Scientist: How does a nanobody grip a surface that mixes charged side chains, exposed backbone and small hydrophobic patches, when every polar group it buries must give up water? The target is the hyperosmotically inducible protein from Hyphomicrobiales.

Target: MVQKDRRFFGKPPEFLSQRSASTELEAEVASALANDGTVDASDVVVTADHGGVTLAGTVASAQEITRCSQIARGIPGVRHVRNIIGVWGSKI

Starting nanobody: EVQLVESGGGLVQPGGSLRLSCAASGFTLSKYISSWVRQAPGKGLEWIGRIYNDGVISYNPSLKSLVTISRDNSKNTLYLQMNSLRAEDTATYYCATYDAGDSYNFKNYWGQGTTVTVSS

Predicted starting complex, target first:
Amino acid sequence: MVQKDRRFFGKPPEFLSQRSASTELEAEVASALANDGTVDASDVVVTADHGGVTLAGTVASAQEITRCSQIARGIPGVRHVRNIIGVWGSKI
Amino acid sequence: EVQLVESGGGLVQPGGSLRLSCAASGFTLSKYISSWVRQAPGKGLEWIGRIYNDGVISYNPSLKSLVTISRDNSKNTLYLQMNSLRAEDTATYYCATYDAGDSYNFKNYWGQGTTVTVSS
């Protein structure tokens, strides 16, 4: 008996498989970043391709880099996250 | 074996309250990120909120006034308190956990769901 292929498998419910268009996934991830309340993601750029999400841009701290990945991973339809965000903590 | 088991669903009248539980076994819940997600009939998945491994909680802004997430680490259990329930809150409610790291590949673990029906 295996629980792996229930909903984790990356085979979403029939609704999500119809919504795997990259533009919609980008919008959902970007919205989640904006609405989370634990990061300032205003300088984060989201791109998506077939369930793979790339996060780029800058945040204020290394903790926020990890937090952005954590937010994106929680969005249904996201199967992979590539995080290339840098830290921008200087006041200069 | 890793398991997440939701419970506490059922029939409730509009305006009522309900507390859902998600009991985890086979792993330490506080080392992962946990979330509540729901799916209403004929609709997509809707994120309710999440609790990070460091204990910070984030809510969907549209639901924040209606729900409270908590985690009891000694019982390895996640909770969702829902108040002022409406017919539109009828859905299957899932808890999910996923790796708190930064790896390109990761696994999500989902429960089977518990159904809440809000009907007069």
């Amino acid at each position: 008996m295996v629980q792996k292929d229930r909903r984790f498998f990356g085979k979403p419910p029939e609704f999500l498989s119809q919504r795997s268009a990259s533009t919609e996934l980008e919008a959902e991830v970007a919205s989640a970043l904006a609405n989370d309340g634990t990061v300032d993601a205003s300088d984060v750029v989201v791109t998506a391709d077939h369930g793979g999400v790339t996060l780029a841009g800058t945040v204020a701290s290394a903790q926020e880099i990890t937090r952005c990945s954590q937010i994106a991973r929680g969005i249904p339809g996201v199967r992979h996250v590539r995080n290339i965000i840098g830290v921008w903590g200087s006041k200069i | 074996e890793v398991q997440l088991v939701e419970s506490g669903g059922g029939l409730v009248q509009p305006g009522g309250s309900l507390r859902l539980s998600c009991a985890a076994s086979g792993f330490t819940l506080s080392k992962y990120i946990s979330s509540w997600v729901r799916q209403a009939p004929g609709k997509g998945l809707e994120w309710i909120g999440r609790i990070y491994n460091d204990g910070v909680i984030s809510y969907n802004p549209s639901l924040k006034s209606l729900v409270t997430i908590s985690r009891d680490n000694s019982k390895n259990t996640l909770y969702l308190q829902m108040n002022s329930l409406r017919a539109e809150d009828t859905a299957t409610y899932y808890c999910a956990t996923y790796d708190a790291g930064d790896s390109y590949n990761f696994k999500n673990y989902w429960g089977q769901g518990t159904t809440v029906t809000v009907s007069s």

Colleague: Every structure and binding verdict here is a prediction from a modelled interface, not a measurement. Numbering is sequential along each chain, without an antibody scheme. Initially, the binder's CDR2 loop meets target Asp36 and Arg67, while CDR3 runs from the helix bearing target Gln70 and Arg73 to the strand around His80.

Scientist: Is it true that Y52M, S103D, Y104W and F106Q would leave binding unaffected?

Colleague: No, predicted binding drops sharply. In the starting binder, Tyr52 hydrogen-bonds to target Asp36, while Tyr104 and Phe106 cover the region around target His80. The variant has no reliable pose, so the responsible replacement is unclear.

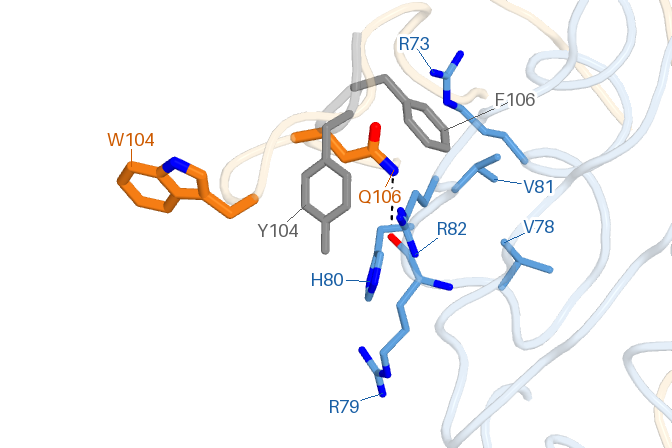
F106Q and Y104W near target Arg73, His80 and Val81, with old side chains gray, new ones orange and target residues blue. Each close-up shows one of several predicted models, with close polar atoms joined by dashes; the text counts only contacts that most of the models share.

Scientist: Are I33L, G101S, D102Y and F106Y likely to strengthen binding?

Colleague: No, they are predicted to weaken it greatly. Binder Ile33 originally rests on target Gln70, and Gly101 and Phe106 meet target Arg73. Their successors cannot be placed with confidence.

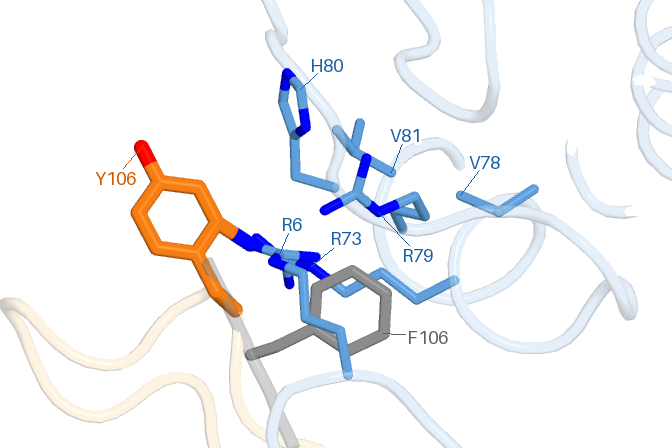
F106Y beside target Arg73, Val78 and His80.

Scientist: Do S58R, A100S, S103R and Y104H improve binding?

Colleague: No, modelled binding is far worse, with an uncertain pose. Binder Ser58 and Ser103 normally bond to target Asp36 and Arg73, respectively, and long arginines may not fit there.

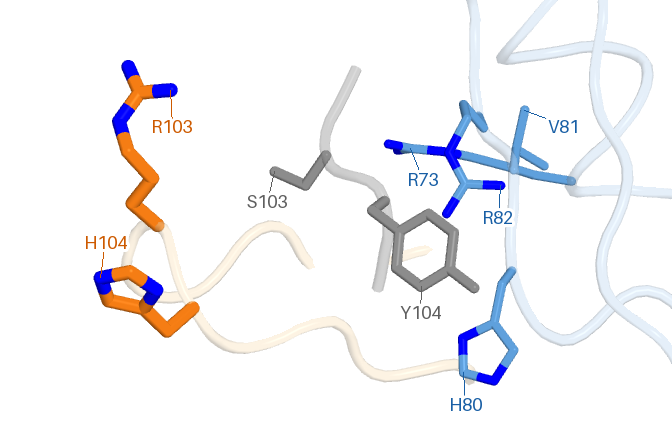
Y104H and S103R overlaid on the earlier pose, near target Arg73 and His80.

Scientist: Is binding impaired by V56L and F106E?

Colleague: Yes, predicted binding is impaired. Binder Leu56 gains packing on target Thr38, but Glu106 touches only target His80, whereas phenylalanine also covers Arg73, Val78 and Arg79. The pose shifts and the backbone bonds to target Arg73 rearrange. A carboxylate may be a poor substitute on this patch.

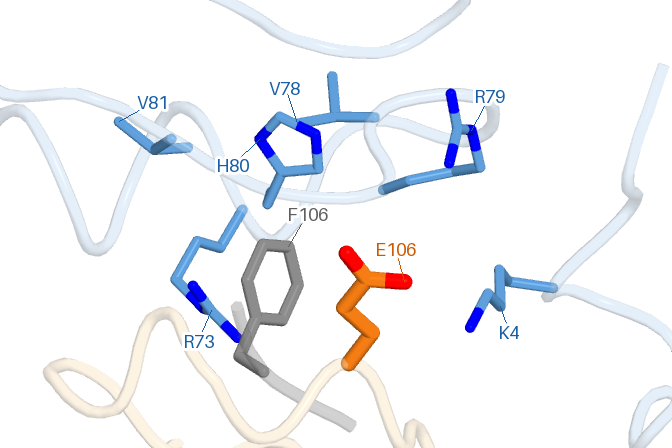
F106E beside target Arg73, Val78, Arg79 and His80.

Scientist: Is the variant with A100I and F106Y worse than the running best?

Colleague: Yes, it is computed to be far worse, without a dependable pose. Binder Ala100 bonds through its backbone to target Gln70, so a branched side chain might crowd that approach, though F106Y could also contribute.

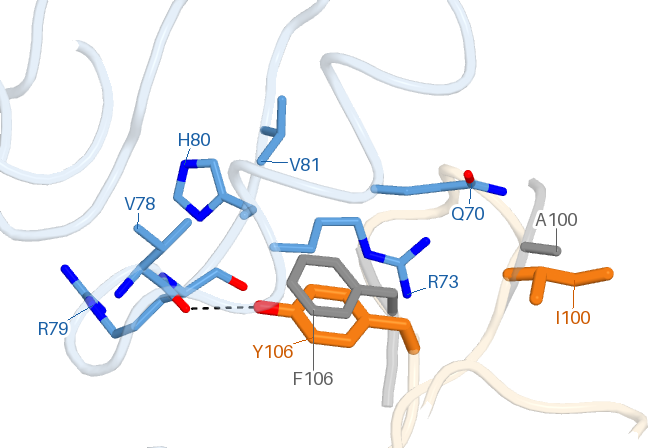
F106Y and A100I near target Gln70, Arg73 and His80.

Scientist: Is the effect of I33Q, S58A and D102S on affinity positive, negative or null?

Colleague: Strongly negative in the prediction, and no clear pose emerges. Alanine lacks the hydroxyl that binder Ser58 offers target Asp36, which is one plausible cost.

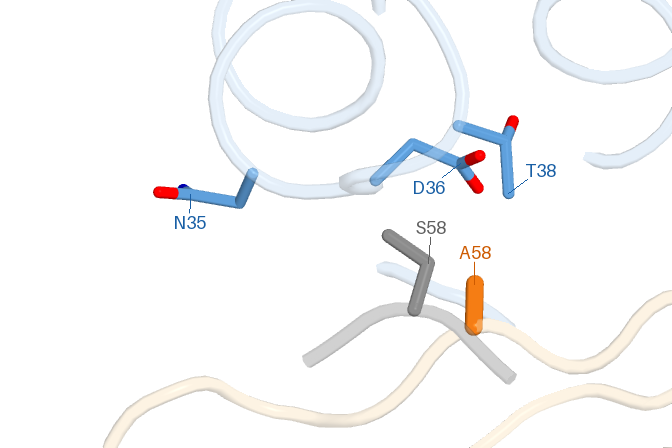
S58A beside target Asn35, Asp36 and Thr38.

Scientist: Would I33V, D102P and N108R leave binding unaffected?

Colleague: No, expected binding falls steeply. Binder Asp102 and Asn108 only graze the target, and the new pose is uncertain, so contacts explain little. Proline might distort the loop.

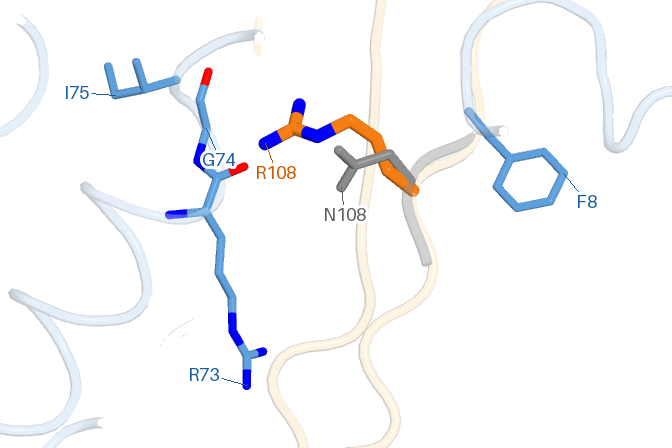
N108R overlaid on the earlier pose, near target Phe8 and Arg73.

Scientist: Are Y59N, Y104W, F106T and N108S likely to strengthen binding?

Colleague: No, they are predicted to be about neutral, so the start remains the running best. Binder Trp104 keeps only its contact with target His80. Thr106 packs less widely than phenylalanine, but retains target Arg73 and adds a backbone bond to Arg79, perhaps compensating.

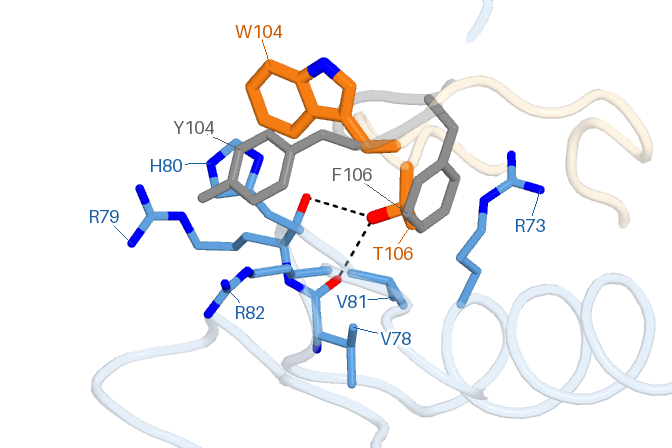
F106T and Y104W near target Arg73, Arg79 and His80.

Scientist: Do S58T and N108R improve binding?

Colleague: Yes, predicted binding improves, and both carry forward. Where asparagine hardly reaches, binder Arg108 hydrogen-bonds to the backbone of target Arg73, Pro76 and Val78. Its long, donor-rich side chain appears to suit carbonyls around the helix end. Binder Thr58 keeps the bond to target Asp36's side chain but loses the one to its backbone. The contacts point toward arginine, although this step doesn't isolate it.

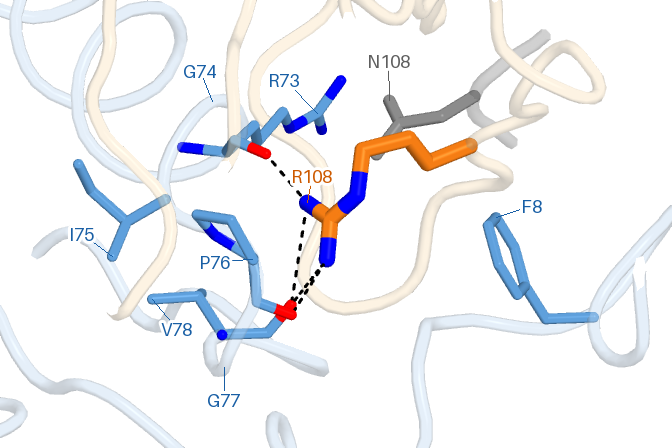
N108R beside target Arg73, Pro76 and Val78.

Scientist: Is binding impaired by N53S, D54G, Y104K and N105Q?

Colleague: Yes, severely in the prediction, with no trustworthy pose. Glycine cannot keep binder Asp54's salt bridge to target Arg67, and lysine replaces a ring lying against target His80 and Arg82. Either might matter.

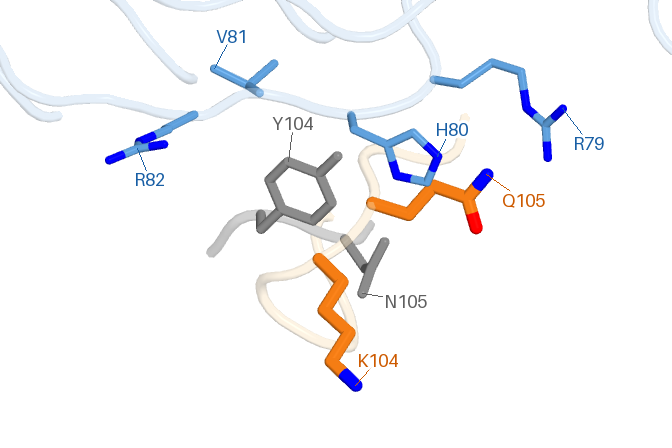
Y104K and N105Q overlaid on the earlier pose, near target His80 and Arg82.

Scientist: Is the variant with I33V, G101D, N105Y and Y109E worse than the running best?

Colleague: No, it is predicted to bind better and becomes the running best. Binder Asp101 keeps glycine's backbone bond to target Arg73 and adds a salt bridge. Tyr105 trades a hydrogen bond for packing on target His80, Val33 still rests on target Gln70, and Glu109 makes no lasting contact here. Charge pairing and ring packing may share the gain.

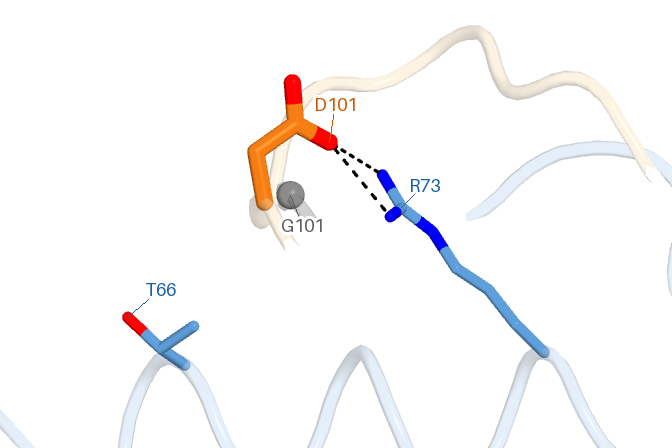
G101D beside target Thr66 and Arg73.

Scientist: Is the effect of R50I, T58R, D101T and F106D positive, negative or null?

Colleague: Strongly negative for computed affinity. The pose is unresolved, but binder Arg50 and Asp101 lose the charges that pair with target Asp36 and Arg73, and the binder's Phe106 ring goes too.

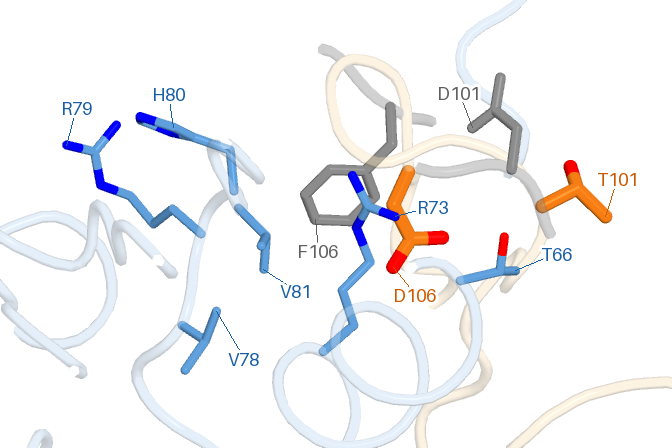
F106D and D101T near target Arg73, Val78 and His80.

Scientist: Is it true that D101S, Y105N and R108D would leave binding unaffected?

Colleague: No, modelled binding drops greatly, and the pose shifts. Binder Ser101 and Asn105 lose hold of target Arg73 and His80. Asp108 forms a salt bridge to target Arg73 but gives up arginine's bonds to the target backbone. The new charge pair apparently cannot repay those losses.

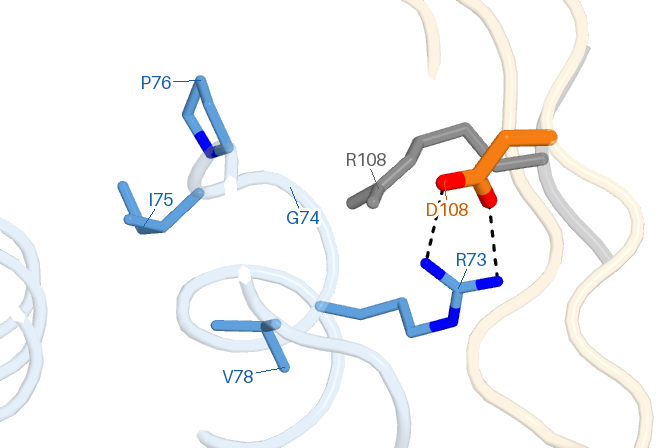
R108D beside target Arg73, Ile75, Pro76 and Val78.

Scientist: Are D54M, T58R, S103R and Y104P likely to strengthen binding?

Colleague: No, expect much weaker binding, with no settled pose. Methionine cannot form a salt bridge to target Arg67, and proline may upset binder Tyr104's backbone pairing with target Val81.

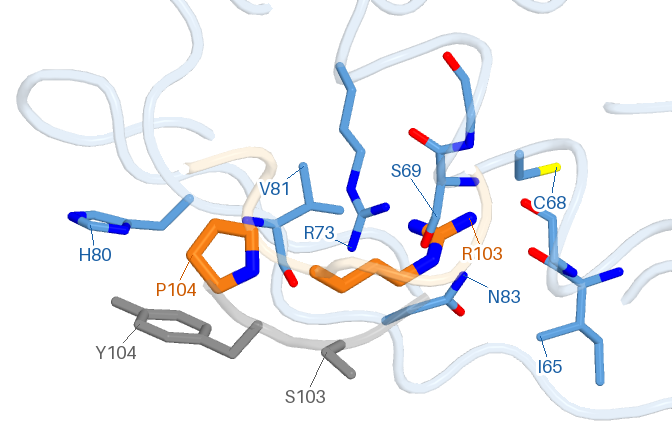
Y104P and S103R overlaid on the earlier pose, near target Arg73, His80 and Val81.

Scientist: Do L29I, T58S and K107S improve binding?

Colleague: Yes, predicted binding improves, and all three carry forward. The restored binder Ser58 again bonds to both backbone and side chain of target Asp36. Ile29 has no stable contact, while Ser107 brushes target Lys4 and Arg6, where removing lysine may ease repulsion. Binder Tyr94 and Trp110 also gain packing on target Phe15. No replacement can take sole credit.

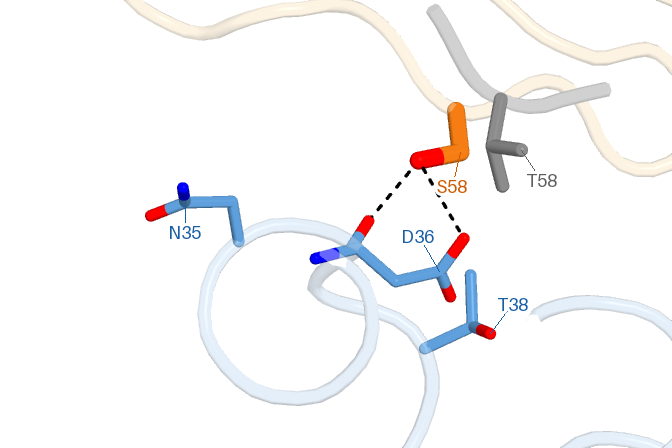
T58S beside target Asn35, Asp36 and Thr38.

Scientist: Is binding impaired by S103Y, F106Y and E109Y?

Colleague: Yes, heavily, by prediction. In the running best, binder Glu109 now forms a salt bridge to target Arg6, which tyrosine exchanges for packing on target Phe9. Binder Tyr103 keeps its backbone bond, Tyr106 hydrogen-bonds to target Val78, and the bridge to target Arg73 passes from binder Asp101 to Asp102. Altered charge pairing may contribute, but hardly explains so large a loss.

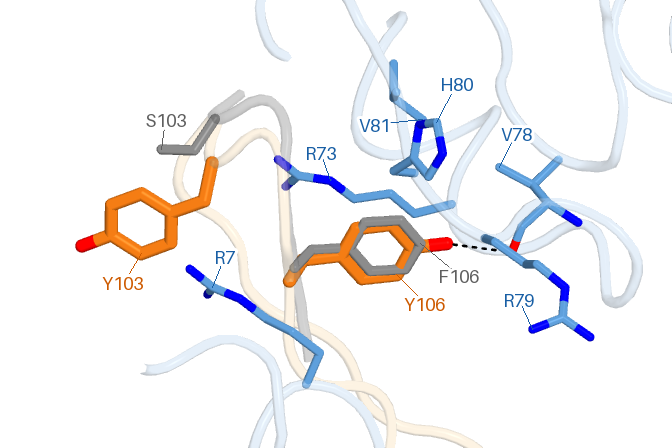
F106Y and S103Y near target Arg73, Val78 and His80.

Scientist: Is the variant with A100Y, D101Y and E109D worse than the running best?

Colleague: Yes, far worse as modelled. Binder Tyr100 loses the backbone bond to target Gln70, Tyr101 loses the salt bridge to target Arg73, and Asp109 pairs with target Arg7 instead of Arg6. The rings may be too bulky against this helix.

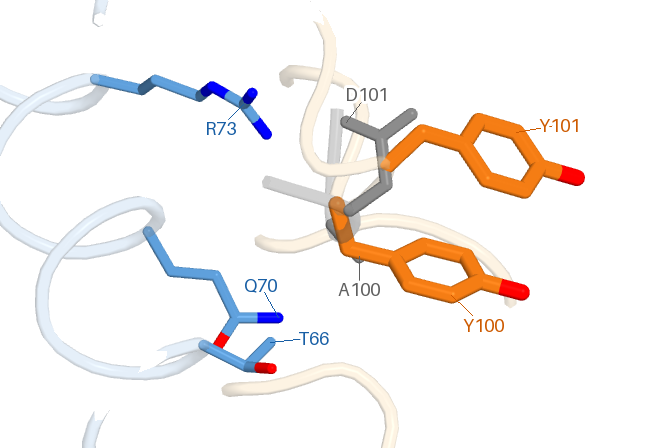
D101Y and A100Y near target Thr66, Gln70 and Arg73.

Scientist: Is the effect of Y52H, S58R and Y98H positive, negative or null?

Colleague: Predicted to be strongly negative, with a doubtful pose. Binder Tyr52 and Ser58 both bond to target Asp36, and Tyr98 lies on target Arg73 and Gly74, so this step may disturb both patches.

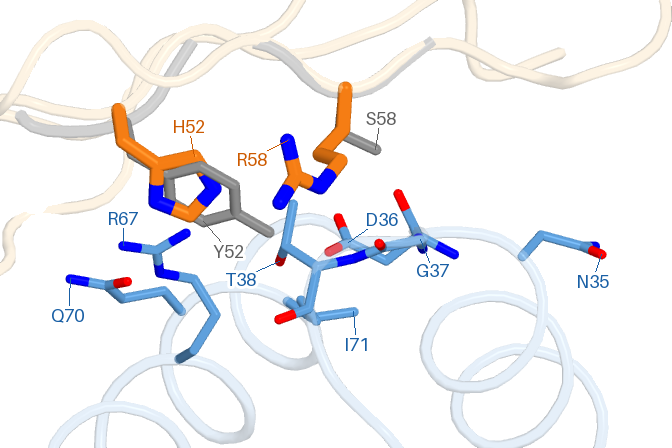
Y52H and S58R overlaid on the earlier pose, near target Asp36, Arg67 and Gln70.

Scientist: Would Y105N, S107Y and R108K leave binding unaffected?

Colleague: No, computed binding falls sharply. Binder Tyr107 gains contacts with target Arg6 and Arg7, but Asn105 lets go of target His80, and Asp101 loses its salt bridge. Lys108 bonds to the backbone of target Arg73 and Ile75 but misses Pro76 and Val78, suggesting that charge alone cannot replace arginine's spread of donors.

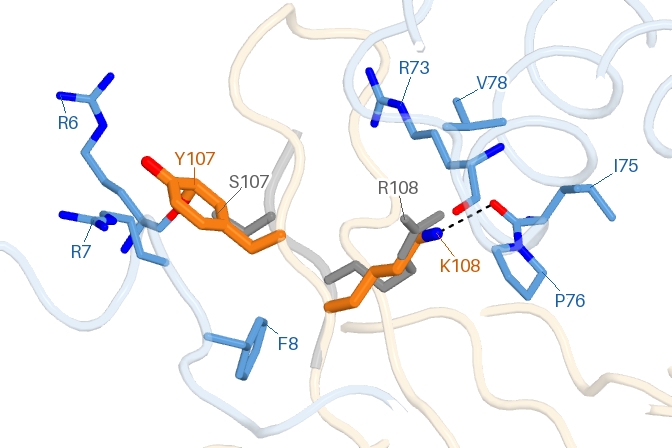
R108K and S107Y near target Arg6, Arg73, Ile75 and Pro76.

Scientist: Which design is best overall?

Colleague: The one carrying L29I, I33V, G101D, N105Y, K107S, N108R and Y109E. It is predicted to bind far better than the start, with a confidently modelled interface.

Final nanobody: EVQLVESGGGLVQPGGSLRLSCAASGFTISKYVSSWVRQAPGKGLEWIGRIYNDGVISYNPSLKSLVTISRDNSKNTLYLQMNSLRAEDTATYYCATYDADDSYYFSREWGQGTTVTVSS

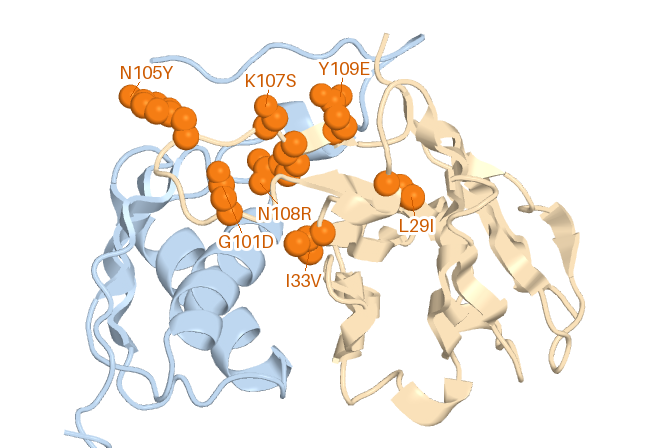
The final complex, with the target pale blue, the binder pale orange and side chains that differ from the start as orange spheres.

Scientist: What does this target want from a binder?

Colleague: In CDR2, the predictions favor Arg50, Tyr52 and a small hydroxyl at 58 around target Asp36, with an acid at 54 facing target Arg67. In CDR3, they favor a small residue at 100, acids at 101 and 109 for target Arg73 and Arg6, rings at 104 to 106 around target His80, and arginine at 108 for the target backbone from Arg73 to Val78. Framework Leu45, Tyr94 and Trp110 add hydrophobic cover for target Phe15.

They disfavor combinations containing arginine at binder position 58, bulk at 100 or 103, proline at 102 or 104, acids or tyrosine at 106, or lysine or aspartate at 108. Threonine at 106 is tolerated in one combination. Because the replacements come in groups, each preference remains an inference.